# Nanobody variants against a bacterial IrrE N-terminal-like domain-containing protein

Target sequence: MNELKTKDALSSNQQIDEQKINEIVRKLERINLKFDNRIKGYGFSDPEEREIILNLKRHKGDINELLNTFWHEALHIIGYDEDETIKIASQIEKIPYARELAMKMIIKALIKKLSPGSEVYKLKNSNS

Starting binder, a nanobody numbered sequentially along its chain: EVQLVESGGGLVQAGGSLRLSCVASGISKNSLFMAWYRQPPGNERDWVATIVLGIIKYADSVKGRFTVSRDNAKNTLYLQMNSLEPEDTATYYCWDTVFEIWGQGTLVTVSS

Modelled complex:
């Protein structure tokens, strides 16, 4: 009984708390988050390059769907299989703390994309 | 089709103020991922400010003088420009990050 209680606190996918979310986010610190409307899906992940690509246009401004896609790709990057990813992502989506952390990562990457020297800046100058 | 239209540009003396508008149309949801850029005469476009999910960041050259705001009912992004300087002379553009489109631009001329 006591061992099961300890395992439940450490291994249960149905009881995701802020400590577990922070552990997941720490594993994502070296992730390169990018935005490219040319990818065919809503999102793409490359574990070898530790890269997540999101297609903003396909989400049409739906923040909840964008966050869902982000978590699905992030969990694949850190090694969860598809069944685990579906379970964990459905729990994480409901947690305000996880939503806030994902939004911060997305905002930071978008601000960097929109700054001077970015791909957006170069494309507008080449379309003369 | 999604379109952006800037307005509010004109001639103003140094120290003056202008408010630019960017009206988005053809969008089923309000765009929350937008930016202001400007292109001084004979130069490349420079970043001015970004709004992403209600978070606003400014270029150092405009901090404290320019303010971004949004009217969701009108799907309109604003750039309030105060304490204008001749170096602020440029064509100002808004950018929608989701659909990757520019507006046509609006010219601001600041005379000394």
């Amino acid at each position: 009984m006591n061992e099961l209680k300890t395992k439940d606190a450490l291994s249960s996918n149905q009881q995701i708390d802020e400590q577990k979310i922070n552990e997941i986010v720490r594993k994502l610190e070296r992730i390169n988050l990018k935005f490219d409307n040319r990818i065919k899906g809503y999102g793409f992940s490359d574990p070898e390059e530790r890269e997540i690509i999101l297609n903003l246009k396909r989400h049409k401004g739906d923040i909840n769907e964008l966050l869902n896609t982000f978590w699905h790709e992030a969990l694949h990057i850190i090694g969860y299989d598809e069944d685990e990813t579906i379970k964990i992502a459905s729990q994480i989506e409901k947690i305000p703390y996880a939503r806030e952390l994902a939004m911060k990562m997305i905002i930071k990457a978008l601000i960097k994309k929109l700054s001077p020297g970015s791909e957006v800046y170069k494309l507008k100058n080449s379309n003369s | 089709e999604v379109q952006l239209v800037e307005s509010g540009g004109g001639l103003v003396q140094a120290g003056g103020s202008l408010r630019l508008s960017c009206v988005a149309s053809g969008i089923s949801k309000n765009s929350l991922f937008m930016a202001w850029y400007r292109q001084p005469p004979g130069n490349e476009r420079d970043w001015v400010a970004t709004i992403v999910l209600g978070i606003i960041k400014y270029a150092d050259s405009v901090k404290g003088r320019f303010t971004v705001s949004r009217d969701n009912a009108k799907n309109t992004l604003y750039l309030q420009m105060n304490s204008l300087e001749p170096e602020d002379t440029a064509t100002y553009y808004c950018w929608d990050t989701v659909f990757e489109i520019w507006g046509q631009g609006t010219l601001v001329t600041v005379s000394s």

All structures and binding outcomes here are computed predictions, not measurements.

## Leu32→Val

The predicted affinity of the Leu32→Val variant comes out about even with the reference, the best design so far, here the starting binder. Both side chains at this CDR1 position rest against target Ile63, so the shorter one apparently suffices. The swap is not kept.

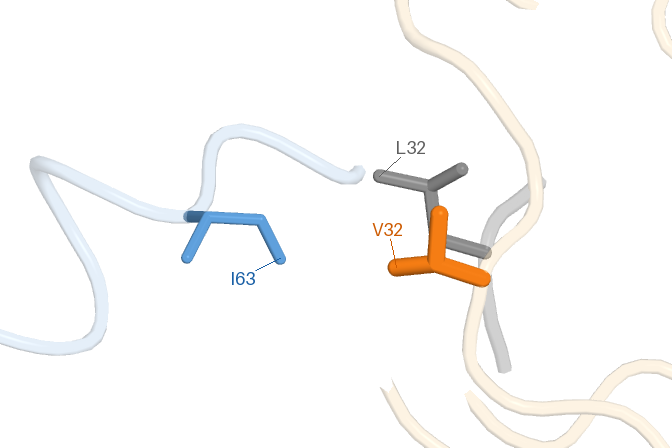
Leu32→Val beside target Ile63, with the old side chain gray, the new one orange and target residues blue. These views use one predicted model apiece and draw its polar contacts as dashes; some don't hold up in repeat predictions, and the text doesn't count them.

## Lys29→Ser

Predicted binding verdict for Lys29→Ser: steady. This CDR1 residue trades a salt bridge with target Asp62 for a hydrogen bond to the backbone of target Lys60, suggesting that the charge pair is replaceable. The reference stays.

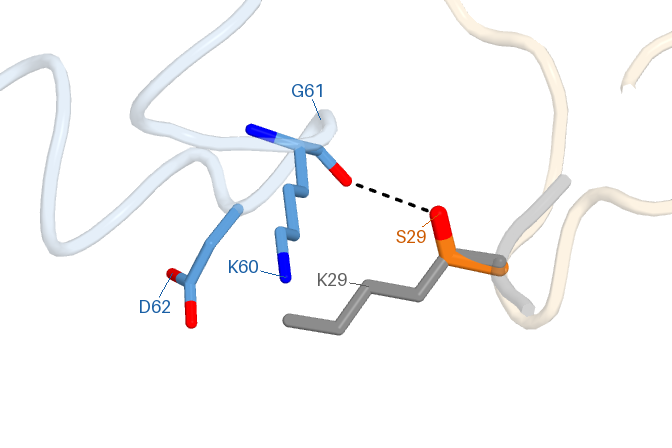
Lys29→Ser with target Lys60, Gly61 and Asp62.

## Leu32→Trp, Trp95→Tyr, Glu100→Gln

Relative to the reference, these swaps are predicted to strongly disfavor complex formation. The pose shifts, and binder positions 32 and 33 both lose target Ile63, with Trp32 only grazing target Gly61. In CDR3, position 95 moves from target Val120 to Leu114, and position 100 leaves target Asn37. Tryptophan may be too bulky at 32, though no swap is isolated.

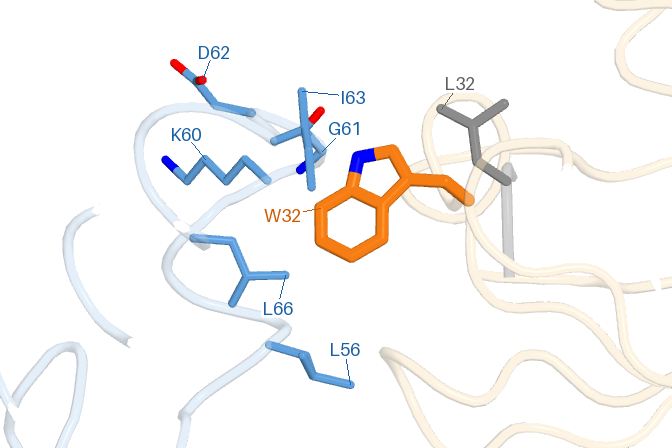
Leu32→Trp near target Gly61, Asp62 and Ile63.

## Leu32→Gly, Leu53→Lys, Glu100→Met

This variant is predicted to bind far more weakly than the reference, and no reliable placement emerges. Gly32 removes a side chain that met target Ile63, while Met100 replaces one touching target Asn37. In CDR2, Lys53 brings charge where leucine lay against target Ile63, Met103 and Ile107, plausibly a poor match for that nonpolar patch.

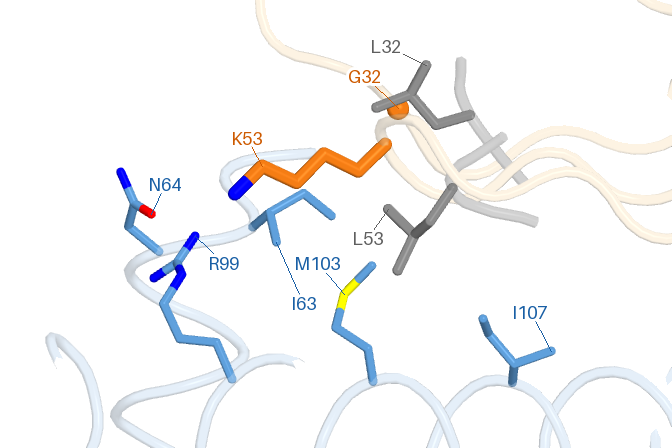
Leu53→Lys and Leu32→Gly with target Ile63, Met103 and Ile107.

## Ser31→Leu, Lys57→Arg, Phe99→Tyr

Together these swaps are predicted to stabilize the complex, and the variant becomes the reference. CDR1 position 31 has no consistent target contact before or after. Binder Arg57 in CDR2 keeps target Ile111, and Tyr99 in CDR3 keeps target Lys57. Elsewhere, binder Tyr37 gains target Val120 and Tyr121, and binder Val98 gains target Lys60. The contacts do not reveal which swap helps.

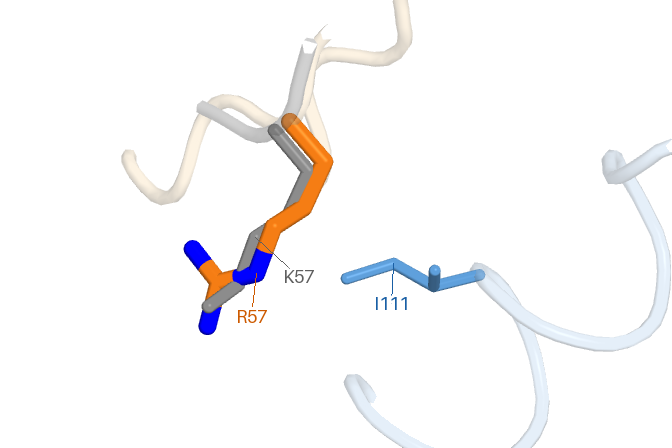
Lys57→Arg in the binder beside target Ile111.

## Lys29→Ser, Thr97→Gly

The computed affinity of this variant comes out behind the reference. Binder position 29 now lacks a steady partner as either lysine or serine. In CDR3, Thr97 brushes target Asn37, Leu56, Leu110 and Leu114, whereas glycine brushes only Leu56. Binder Glu100 exchanges target Asn37 for a salt bridge with target Lys113. These mixed changes leave the cause unclear.

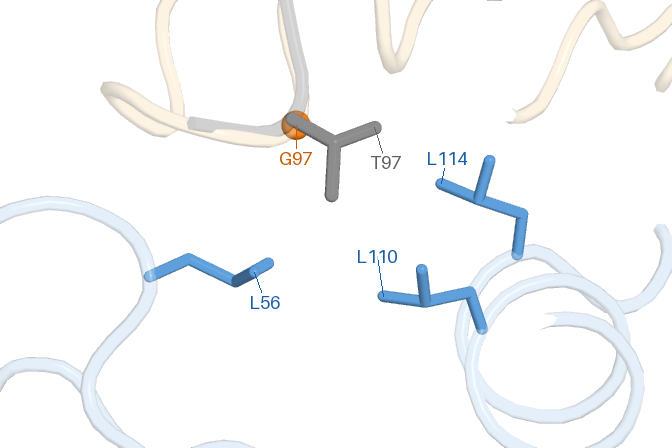
Thr97→Gly with target Leu56, Leu110 and Leu114.

## Thr50→Phe, Tyr99→Leu

Predicted binding verdict for this pair: much worsened. Phe50 in CDR2 adds target Ile111 to threonine's contact with target Leu114, and Leu99 still meets target Lys57. However, binder Val98 loses target Lys60 and Gly61. The new ring may disturb the fit, or position 99 may need its own aromatic ring.

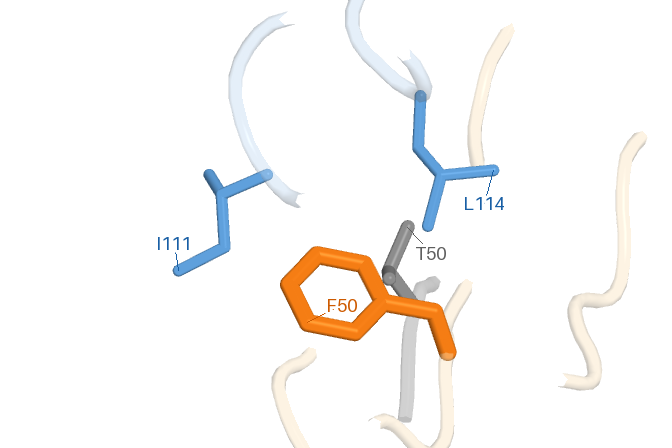
Thr50→Phe with target Ile111 and Leu114.

## Arg57→Ile, Val98→Ser, Tyr99→Trp

Relative to the reference, this trio seems in the model to disfavor complex formation. Binder Ile57 retains target Ile111, and Trp99 spans target Lys57 and Lys60. Ser98 keeps the backbone hydrogen bond to target Asn37 but trades target Lys60 and Gly61 for Leu56. Binder Tyr37, Trp95 and Trp102 all lose target Val120, which may contribute.

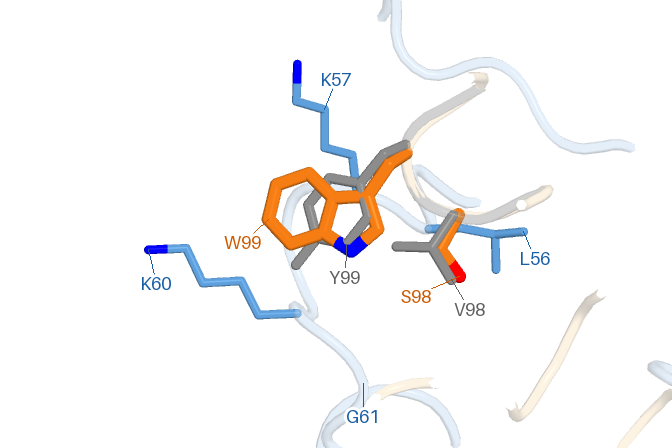
Val98→Ser and Tyr99→Trp with target Leu56, Lys57, Lys60 and Gly61.

## Phe33→Arg, Val52→Gln

This variant is expected to bind far more weakly than the reference, and the model cannot place it with confidence. Binder Phe33 had touched target Gly61 and Leu110, and Val52 in CDR2 had met target Ile107 and Leu110. Burying charged or polar groups against this hydrophobic helix face probably sheds water without compensation.

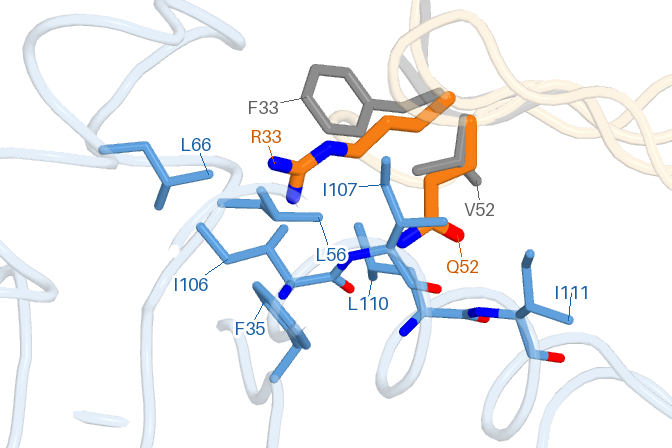
Phe33→Arg and Val52→Gln, laid onto the earlier design's pose, near target Ile107 and Leu110.

## Phe33→Val, Leu53→Asn

The modelled outcome of these swaps is a more stable complex, and both carry into the new reference. Val33 keeps target Leu110 but releases Gly61. Asn53 only skims target Ile63 and Met103, giving up leucine's contact with Ile107. Meanwhile, binder Lys29 reaches target Gly61, and binder Asn30 hydrogen-bonds to the backbone of target Gly61 and Ile63. Smaller side chains may let CDR1 settle closer, though neither swap is tested alone.

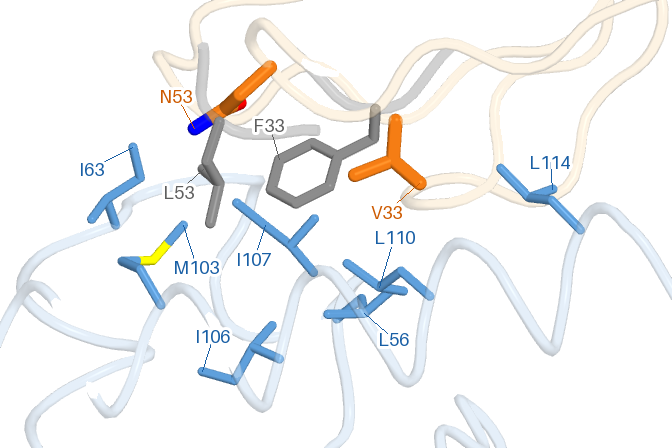
Phe33→Val and Leu53→Asn with target Ile63, Met103, Ile107 and Leu110.

## Asn30→Asp, Leu31→Pro, Val52→Lys

The predicted affinity of this variant falls far behind the reference, with no dependable pose. In the reference, binder Asn30 and Leu31 both pair backbones with target Gly61, and proline lacks the amide hydrogen such pairing can require. Lys52 also brings charge where valine met target Ile107, Leu110 and Ile111. Either change could be costly.

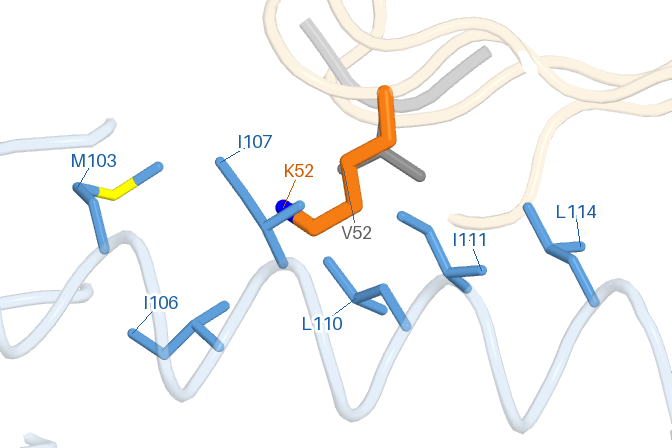
Val52→Lys, laid onto the earlier design's pose, near target Ile107, Leu110 and Ile111.

## Val33→Trp, Thr97→Met

Computed binding verdict for this pair: sharply worsened. Trp33 extends beyond target Leu110 to Leu56, Ile63, Leu66 and Ile106, while Met97 keeps target Leu114 and trades Lys113 for Leu110. Despite the added contact, binder Asn30 loses its hydrogen bonds and Lys29 leaves target Gly61. The bulk may wedge CDR1 out of position.

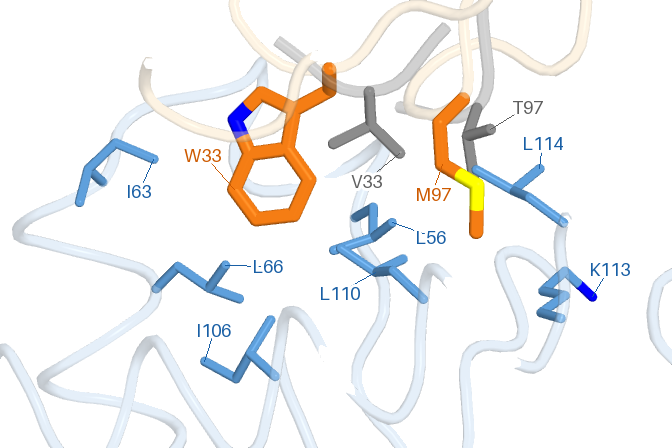
Val33→Trp and Thr97→Met with target Leu56, Ile63, Leu66, Leu110 and Leu114.

## Asn30→Asp

Relative to the reference, Asn30→Asp is predicted to leave complex formation essentially unaffected. Aspartate still touches target Ile63, but loses the hydrogen bonds and sits near the like-charged target Asp62. The contacts do not explain this tolerance, which suggests those bonds are not indispensable. Asn30 stays.

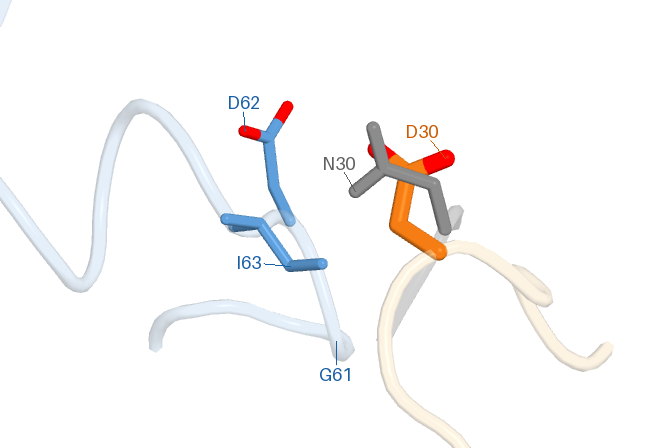
Asn30→Asp with target Gly61, Asp62 and Ile63.

## Leu31→Asn, Glu100→Leu

Against the reference, this variant is predicted to bind much more weakly, and its position on the target is unresolved. Asn31 puts a polar group where leucine lay against target Gly61 and Ile63, and Leu100 replaces the glutamate beside target Asn37. Either may be a mismatch, although the starting binder has a polar serine at 31.

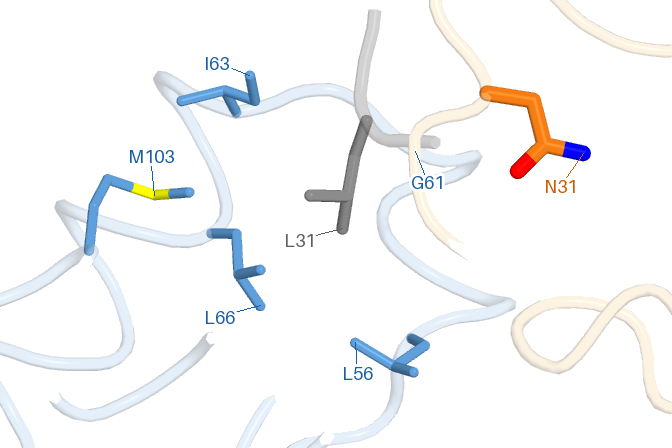
Leu31→Asn, laid onto the earlier design's pose, near target Gly61 and Ile63.

## Asn30→Leu, Thr97→Ile

These swaps are predicted to greatly destabilize the complex. Ile97 preserves threonine's contacts with target Lys113 and Leu114. Leu30, however, loses the hydrogen bonds and target Ile63, merely grazing Gly61, and binder Lys29 and Leu31 also let go of target Gly61. This wider CDR1 detachment may explain the drop, but either swap could cause it.

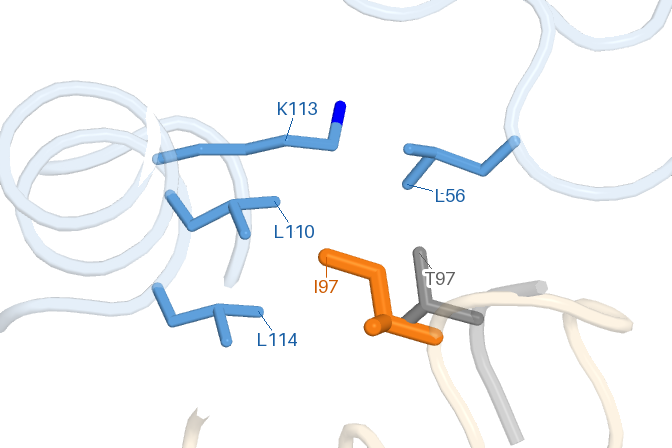
Thr97→Ile with target Leu110, Lys113 and Leu114.

## Thr97→Gly

The predicted affinity of the Thr97→Gly variant comes out ahead, making it the reference. Glycine gives up target Lys113 and Leu114 and only brushes target Asn37 and Leu56. In exchange, binder Trp95 reaches target Leu114, Thr50 hydrogen-bonds to that leucine's backbone, and Val98 regains target Gly61. Removing the side chain probably lets its neighbors approach. The same swap fared worse alongside Lys29→Ser in an earlier reference, so the benefit appears to depend on context.

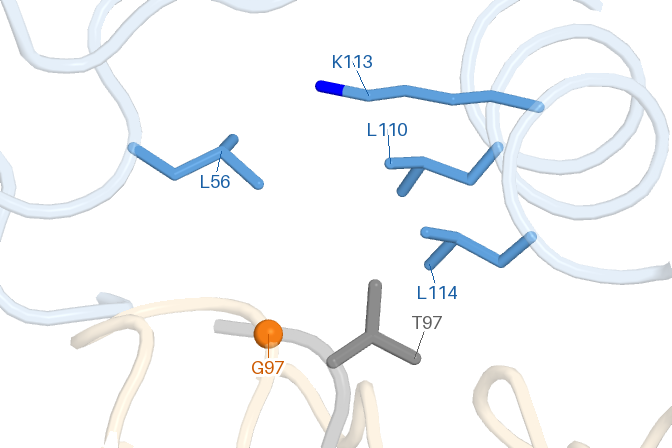
Thr97→Gly with target Leu56, Lys113 and Leu114.

## Asn30→Thr, Arg57→Ile, Tyr99→Gln

Modelled binding verdict for this trio: much worsened. Thr30 loses the hydrogen bonds and target Ile63, retaining only faint contact with Gly61. Binder Ile57 scarcely reaches target Ile111, and Gln99 only skims target Lys57, where tyrosine lay along Lys57 and Lys60. Binder Val98 also loses its backbone pairing with target Lys57. All three loops appear to loosen, so no single swap can be blamed.

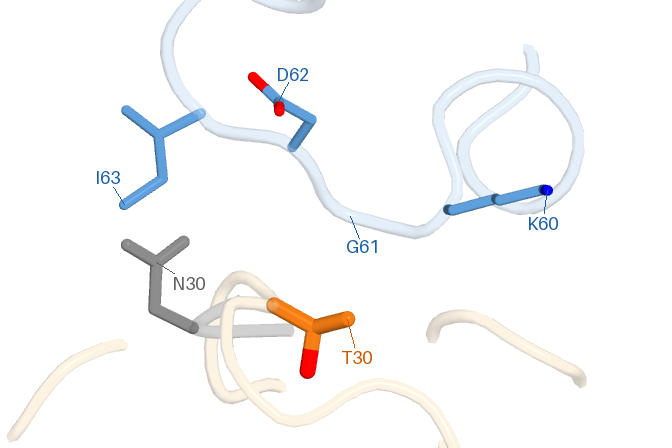
Asn30→Thr with target Lys60, Gly61, Asp62 and Ile63.

## The best design

The best design carries Ser31→Leu, Phe33→Val, Leu53→Asn, Lys57→Arg, Thr97→Gly and Phe99→Tyr. It is predicted to bind far better than the starting binder, with a confidently modelled interface.

Final sequence: EVQLVESGGGLVQAGGSLRLSCVASGISKNLLVMAWYRQPPGNERDWVATIVNGIIRYADSVKGRFTVSRDNAKNTLYLQMNSLEPEDTATYYCWDGVYEIWGQGTLVTVSS

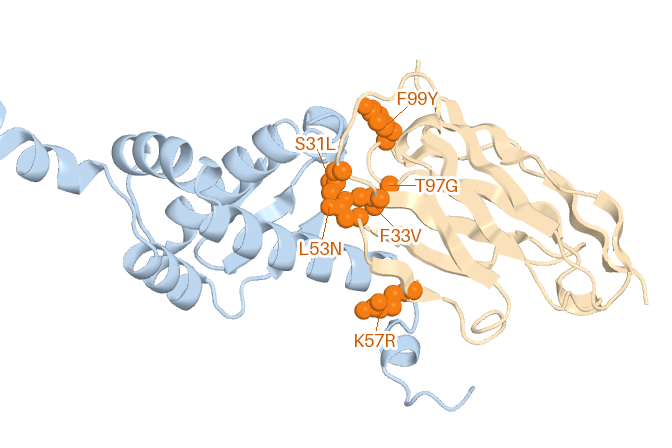
The final complex, with the target pale blue, the binder pale orange and side chains that differ from the start as orange spheres.

## What the predictions favor

Along the target's helical Ile107, Leu110, Ile111 and Leu114, the predictions favor compact hydrophobic side chains at binder positions 33 and 52, supported by Ile55, Arg57 and Trp95. Binder Thr50 and framework Trp47 hydrogen-bond to the backbone of target Leu114. Glycine at binder position 97 helps once Val33 and Asn53 are present.

Around target Gly61 and Ile63, they favor a close-fitting CDR1, with asparagine or aspartate at 30 and leucine at 31. In CDR3, the favored arrangement has Val98 hydrogen-bonding through its backbone to target Asn37 and Lys57, aromatic Tyr99 along target Lys57 and Lys60, and Glu100 beside target Asn37.

The changes to avoid are inferred from combined swaps: charged or polar residues at binder position 52, arginine at 33, lysine at 53, proline at 31, added bulk at 32, 33, 50 or 97, and loss of Glu100 or the ring at 99. Overall, the predictions favor side chains that let the loops sit close over larger ones that simply touch more of the target.